# Shaping a Minibinder Against SdhE

SdhE is a small bacterial protein that helps attach the FAD cofactor to succinate dehydrogenase. The site considered here lay near its N-terminus, where a helix and its neighboring segments displayed a phenylalanine among several positively charged side chains.

Target sequence: MDHETRLKRLGFRSSHRGTREADMMIGGFFETYGRSWTPEQLDWFEALLEEQDVDIMGWAIGSIPCPPEWNGPMMQAMRDINYVTVVK

Starting sequence of the 89-residue minibinder: SEYLRREAKRLYEEGERLLDRLNELAKEVEKREHEPNAKEELLLIQDMKKTIRGIMYRLEKGKVDEELVENVEKTFEEIKKLIEELKQQ

Predicted complex (target, then binder):
Amino acid sequence: MDHETRLKRLGFRSSHRGTREADMMIGGFFETYGRSWTPEQLDWFEALLEEQDVDIMGWAIGSIPCPPEWNGPMMQAMRDINYVTVVK
Amino acid sequence: SEYLRREAKRLYEEGERLLDRLNELAKEVEKREHEPNAKEELLLIQDMKKTIRGIMYRLEKGKVDEELVENVEKTFEEIKKLIEELKQQ
Repeated sequence: MDHETRLKRLGFRSSHRGTREADMMIGGFFETYGRSWTPEQLDWFEALLEEQDVDIMGWAIGSIPCPPEWNGPMMQAMRDINYVTVVK
Repeated sequence: SEYLRREAKRLYEEGERLLDRLNELAKEVEKREHEPNAKEELLLIQDMKKTIRGIMYRLEKGKVDEELVENVEKTFEEIKKLIEELKQQ
């Protein structure tokens, strides 16, 4: 139950960022993978949501350098799914 | 447009009412703070309030168009559903 409420909360935060692009990219990432994540991966994602959307999207698109603390397998997964979404 | 300004005012006032409802809901959840979900529920309420305040700022200070109005209405409907779900706890 605590896990399901956390998923509900992070789903809400990730999909109500204030711009369509951020909602689709960040919310879409959570929608695709969120239920499969470990608590540690959820912690990573929750902390990421505190960053500015322009930074998050820039890191995922590759338009700005990603800081080392964010630049791991989770960010690479976001890049991979975003490439498919953006190409259309 | 005159229509969009009326809608912005209506939605701003709805945002105020939703903030009041969320404040009351938070008090109810705090009464059961020992329950396993209470911490996550309070954080969800906090996130909803933050979203509503951001929306209210955009409705007051920003450029209001049909897309914003539609997105705000959908967001407020989602928040109302979440409020009802939390009240059933």

All structures and outcomes described here came from computation, and none was measured by experiment.

In the starting model, the binder's second helix ran along target residues Asp2, Thr5, Arg6, Arg9, Phe12 and Arg13 and reached target Gly18. Its third helix met target Lys8, Phe12 and His16. Each candidate was made from, and compared with, the best design so far, called the parent sequence.

## Around the target's phenylalanine

The first candidate carried M48S, replacing a binder methionine that rested against target Phe12. Relative to the parent sequence, this made the design a far poorer predicted binder. No reliable bound arrangement emerged. Serine is short and polar, so it probably left the aromatic ring without needed nonpolar cover.

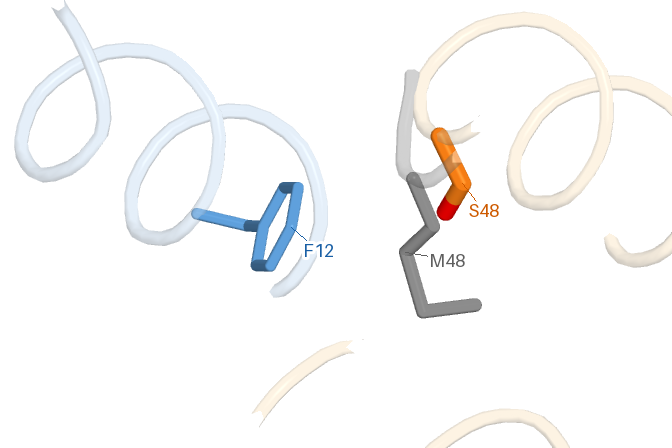
M48S is shown beside target Phe12, with the old side chain in gray, the new one in orange and the target residue in blue. Throughout, dashed lines are the polar contacts of just the one model drawn; a bond that most other predictions lack is treated as absent in the text.

The substitution T51Y changed another binder residue that touched target Phe12. Versus the parent sequence, the candidate was predicted to bind about equally well, and it was not kept. The tyrosine reached target His16 as well as Phe12, while binder Thr75 gained contact with the phenylalanine and binder Leu82 lost it. These gains and losses may have offset one another.

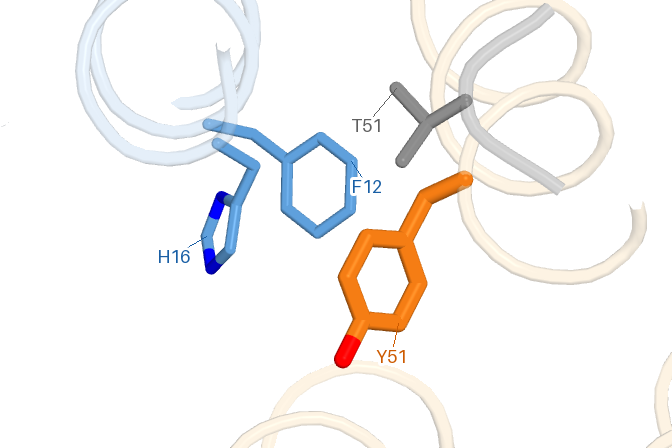
T51Y is shown with target Phe12 and His16.

## Along the second helix

One candidate combined E40H, L44Q and D47K. Binder Glu40 had touched target Thr5 and Arg6 and formed a salt bridge with Arg9, binder Leu44 had lain against target Arg9 and Phe12, and binder Asp47 had paired with target Arg13. In terms of predicted binding, the combination was a large step backward.

The binder adopted a different pose, in which its His40 had no lasting partner and its Gln44 only grazed target Val84. Its Lys47 hydrogen-bonded to the backbone of target Asp80 and leaned on target Asn82 and Tyr83. Losing acidic and nonpolar groups while adding a positive charge probably spoiled the match to the basic site, although no single substitution could be blamed.

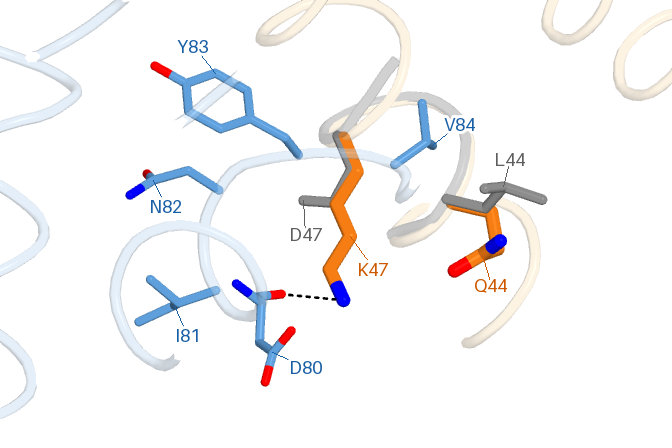
D47K and L44Q are shown near target residues Asp80 through Val84, with the old binder laid onto the new pose.

E40F altered only binder Glu40, the neighbor of target Thr5, Arg6 and Arg9. It made the design a poorer predicted binder than the parent sequence. The new ring lay against target Met1 and Thr5 but touched neither arginine. Binder Asp47 took up a salt bridge with target Arg9, and binder Glu78 settled against target His16. A bulky ring apparently fitted this position too poorly for those gains to compensate.

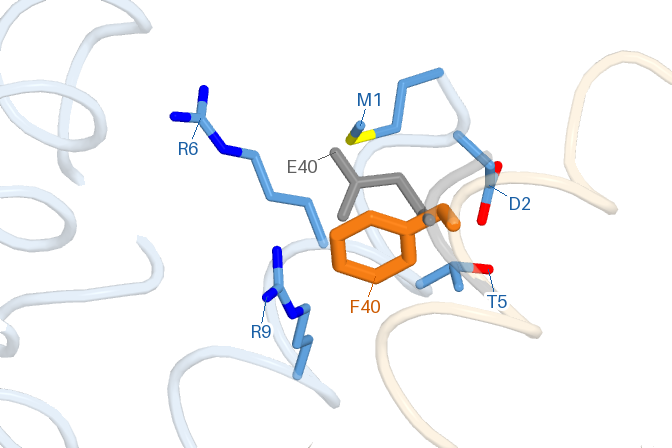
E40F is shown with target Met1, Asp2, Thr5, Arg6 and Arg9.

L43K put a lysine where binder Leu43 had rested on target Arg9. The candidate was expected to bind about as well as the parent sequence, which was retained. Lysine preserved the contact despite bringing like charges together, and binder Glu41 now touched target Thr5. The lysine's hydrocarbon stem may have stood in for leucine.

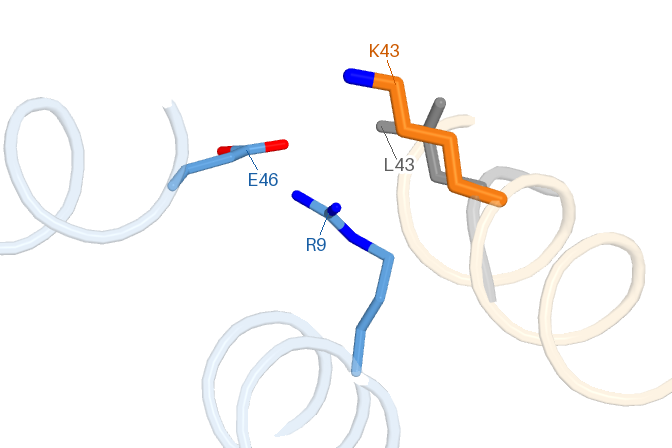
L43K is shown with target Arg9 and Glu46.

E40Y exchanged binder Glu40, with its salt bridge to target Arg9, for tyrosine. In computed binding, this was a step backward from the parent sequence. The tyrosine touched target Asp2 and Thr5, and binder Asp47 again paired with target Arg9. Both aromatic replacements had lost touch with that arginine, suggesting that a large ring was ill suited here with or without a hydroxyl group.

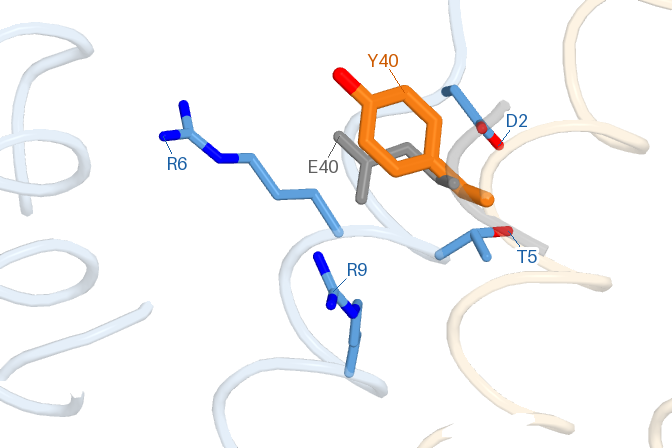
E40Y is shown with target Asp2, Thr5, Arg6 and Arg9.

Farther along the helix, R58H replaced a binder arginine that hydrogen-bonded to the backbone of target Gly18. The result was a roughly equivalent predicted binder, so the parent sequence stood. Histidine made no persistent contact with the target. The original bond probably contributed little, as is common where water competes for polar groups at the rim of an interface.

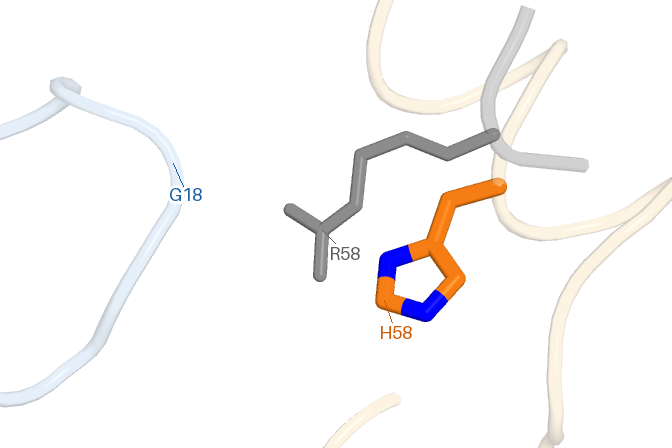
R58H is shown with target Gly18.

## The center of the interface

L44K introduced a charge where binder Leu44 had touched target Arg9 and Phe12. Versus the parent sequence, the candidate was predicted to bind far worse, and it could not be placed on the target with confidence. Unlike its neighbor at binder position 43, this leucine contacted the aromatic ring. A lysine here probably both disturbed nonpolar packing and repelled the nearby basic residues.

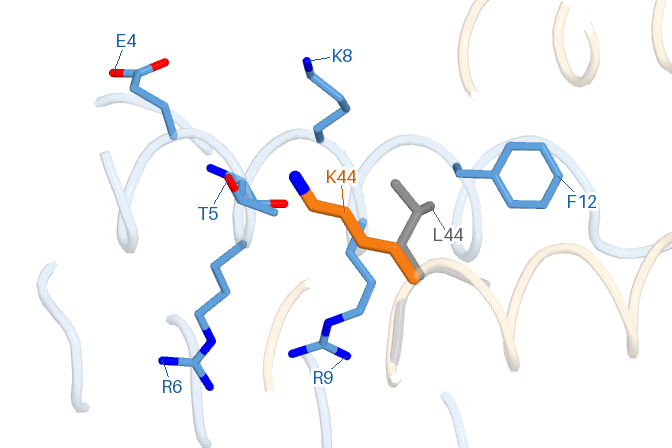
The L44K variant is laid onto the earlier design's pose, near target residues including Lys8, Arg9 and Phe12.

M48F offered target Phe12 an aromatic neighbor in place of binder Met48. In terms of modelled binding, it was a loss relative to the parent sequence. The new ring did touch target Phe12, but binder Leu44 no longer did. Together with the serine result, this suggested that the position needed nonpolar bulk flexible enough to share the target's ring with its neighbors.

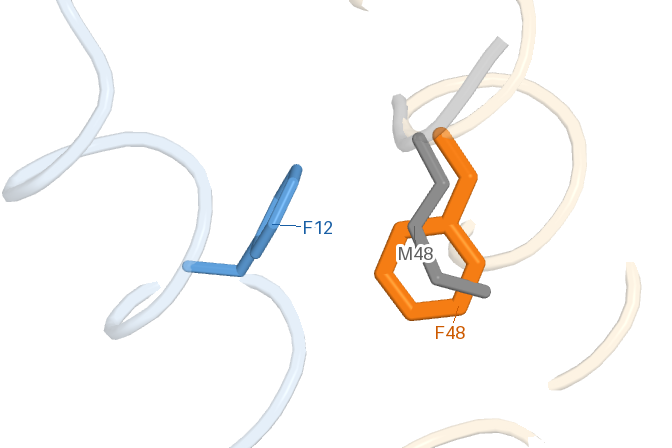
M48F is shown with target Phe12.

## Near the target's N-terminus

Q89Y changed the binder's terminal glutamine, a loop residue with no regular partner on the target. It left the design an essentially equivalent predicted binder and was not adopted. The tyrosine found no partner either, which probably explained the lack of effect.

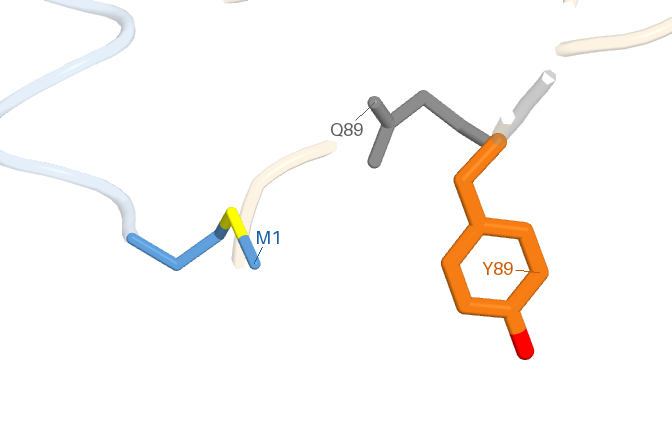
Q89Y is shown with target Met1.

N37S shortened binder Asn37, a second-helix residue that touched target Asp2 and hydrogen-bonded to its backbone. The candidate was predicted to bind better and became the new parent sequence. Serine stayed against target Asp2 without making the hydrogen bond, so the contacts alone did not explain the gain.

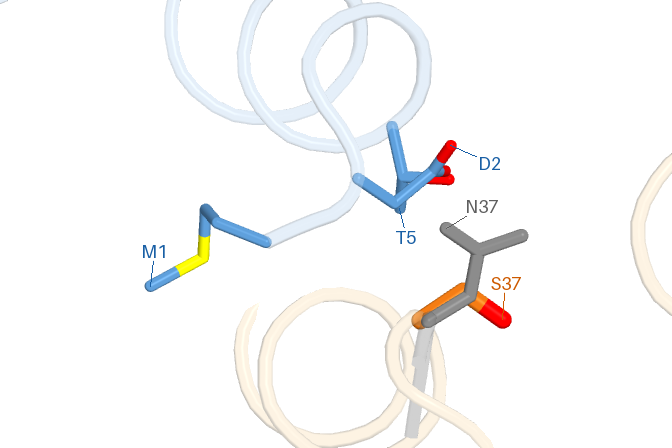
N37S is shown with target Met1, Asp2 and Thr5.

E40T was made in this new background, where binder Glu40 touched target Met1, Thr5 and Arg6 and paired with target Arg9. In terms of predicted binding, it was an improvement, and it joined N37S in the parent sequence. Threonine nestled against target Thr5 and Arg9, while binder Asp47 formed a salt bridge with that arginine.

The same bridge had appeared with both aromatic substitutions, so it could hardly explain the gain by itself. More likely, the compact threonine suited the space because it stayed in contact with the arginine while the aspartate supplied the opposite charge.

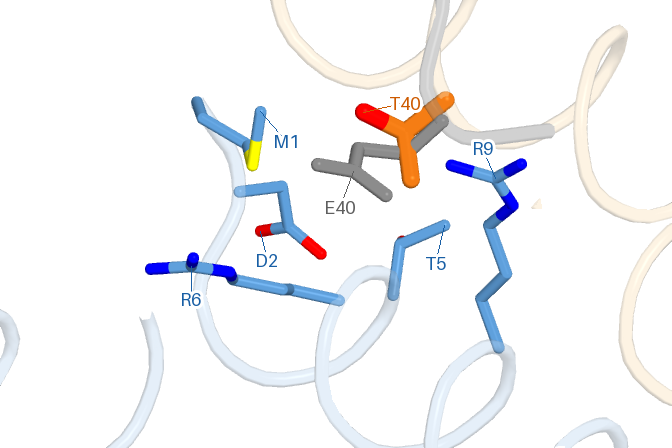
E40T is shown with target Met1, Asp2, Thr5, Arg6 and Arg9.

## The third helix and its neighbors

L82M replaced binder Leu82, which lay against target Lys8 and Phe12. Relative to the parent sequence, it made the design a poorer predicted binder. Methionine kept only the contact with the ring, suggesting that branched leucine was better shaped to span both target side chains.

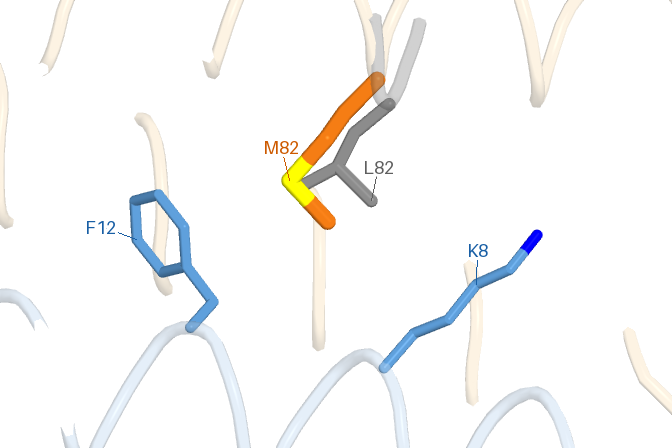
L82M is shown with target Lys8 and Phe12.

Another candidate combined T51Y and M56K in the second helix with N71H in the third. Binder Thr51 had touched target Phe12, whereas binder Met56 and Asn71 had no consistent target contacts. The candidate was computed to bind worse than the parent sequence. Its Tyr51 again met target Phe12 and His16, its Lys56 had no partner, and its His71 merely brushed target Ser15, His16 and Asp23. T51Y had been neutral in an earlier background, which cast some suspicion on the other substitutions, but the contacts revealed no clear cause.

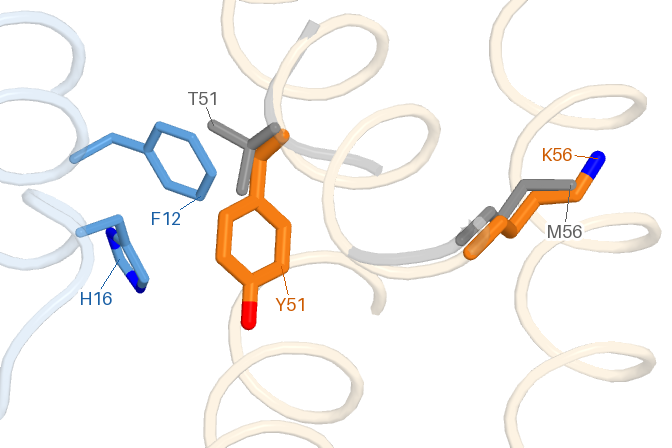
T51Y and M56K are shown with target Phe12 and His16.

E28L, N71D and Q89N were also introduced together. Binder Glu28, in the first helix, and binder Asn71 had no lasting target contacts, while binder Gln89 only grazed target Lys8. In predicted binding, the set was an improvement over the parent sequence, and all three were carried forward. Binder Asp71 formed a salt bridge with target Arg20, whereas binder Leu28 and Asn89 held no stable contact with the target. The new charge pair was a plausible source of the gain, but no candidate tested it alone.

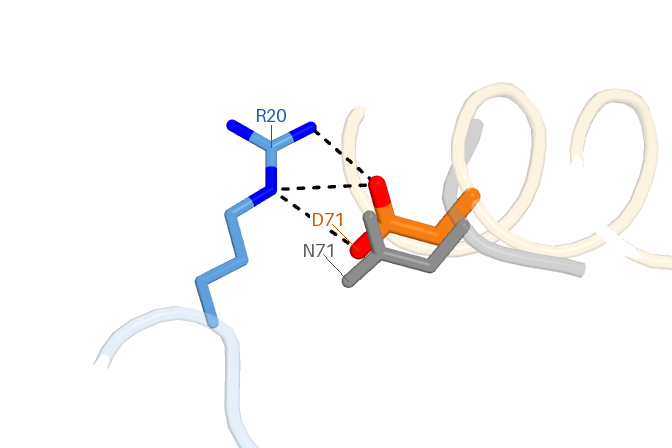
N71D is shown with target Arg20.

## Between the target's arginines

D47L placed a nonpolar side chain at binder Asp47, which by then paired with target Arg9 and touched target Phe12 and Arg13. Relative to the parent sequence, it made the design a far poorer predicted binder, and it was discarded. The model yielded no dependable pose. Although leucine might have suited the aromatic ring, it probably left the arginines without a needed countercharge, especially with binder Glu40 already gone.

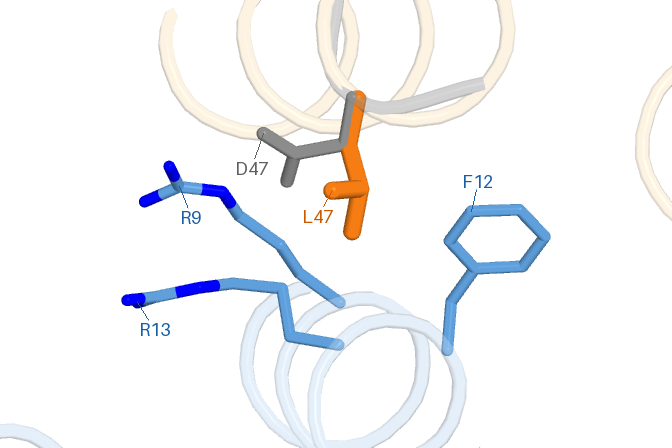
The D47L variant is laid onto the earlier design's pose, beside target Arg9, Phe12 and Arg13.

## The interface as a whole

The best design carried E28L, N37S, E40T, N71D and Q89N. It was predicted to bind far better than the starting design, and its interface was modelled with confidence.

Final sequence: SEYLRREAKRLYEEGERLLDRLNELAKLVEKREHEPSAKTELLLIQDMKKTIRGIMYRLEKGKVDEELVEDVEKTFEEIKKLIEELKQN

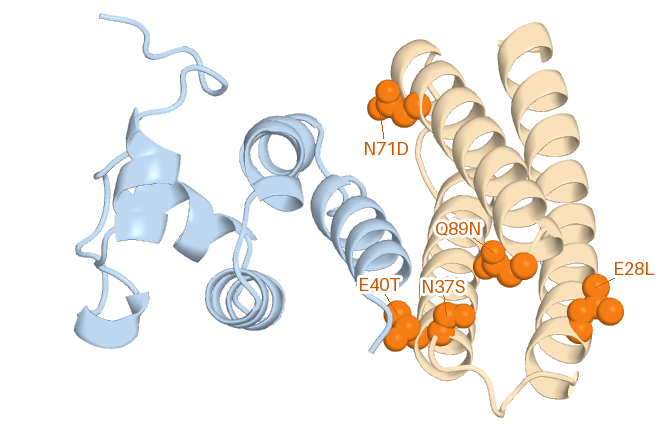
The final complex is shown with the target in pale blue, the binder in pale orange and the side chains that differ from the start as orange spheres.

The predictions favored a close-fitting, largely nonpolar cradle for target Phe12, built from binder Leu44, Met48, Thr51, Ile79 and Leu82. Acidic side chains surrounded it: binder Asp47 paired with target Arg9, binder Glu85 with target Lys8, and binder Glu67, Glu70 and Asp71 with target Arg20, while binder Glu78 hydrogen-bonded to target His16. Toward the target's N-terminus, small polar residues were preferred, namely serine at binder position 37 and threonine at 40. Binder positions 43, 51, 58 and 89 tolerated the single substitutions tried.

The predictions argued against aromatic rings at binder position 40, a positive charge at 44, the loss of the acid at 47, a much smaller or more rigid side chain at 48, and methionine in place of leucine at 82.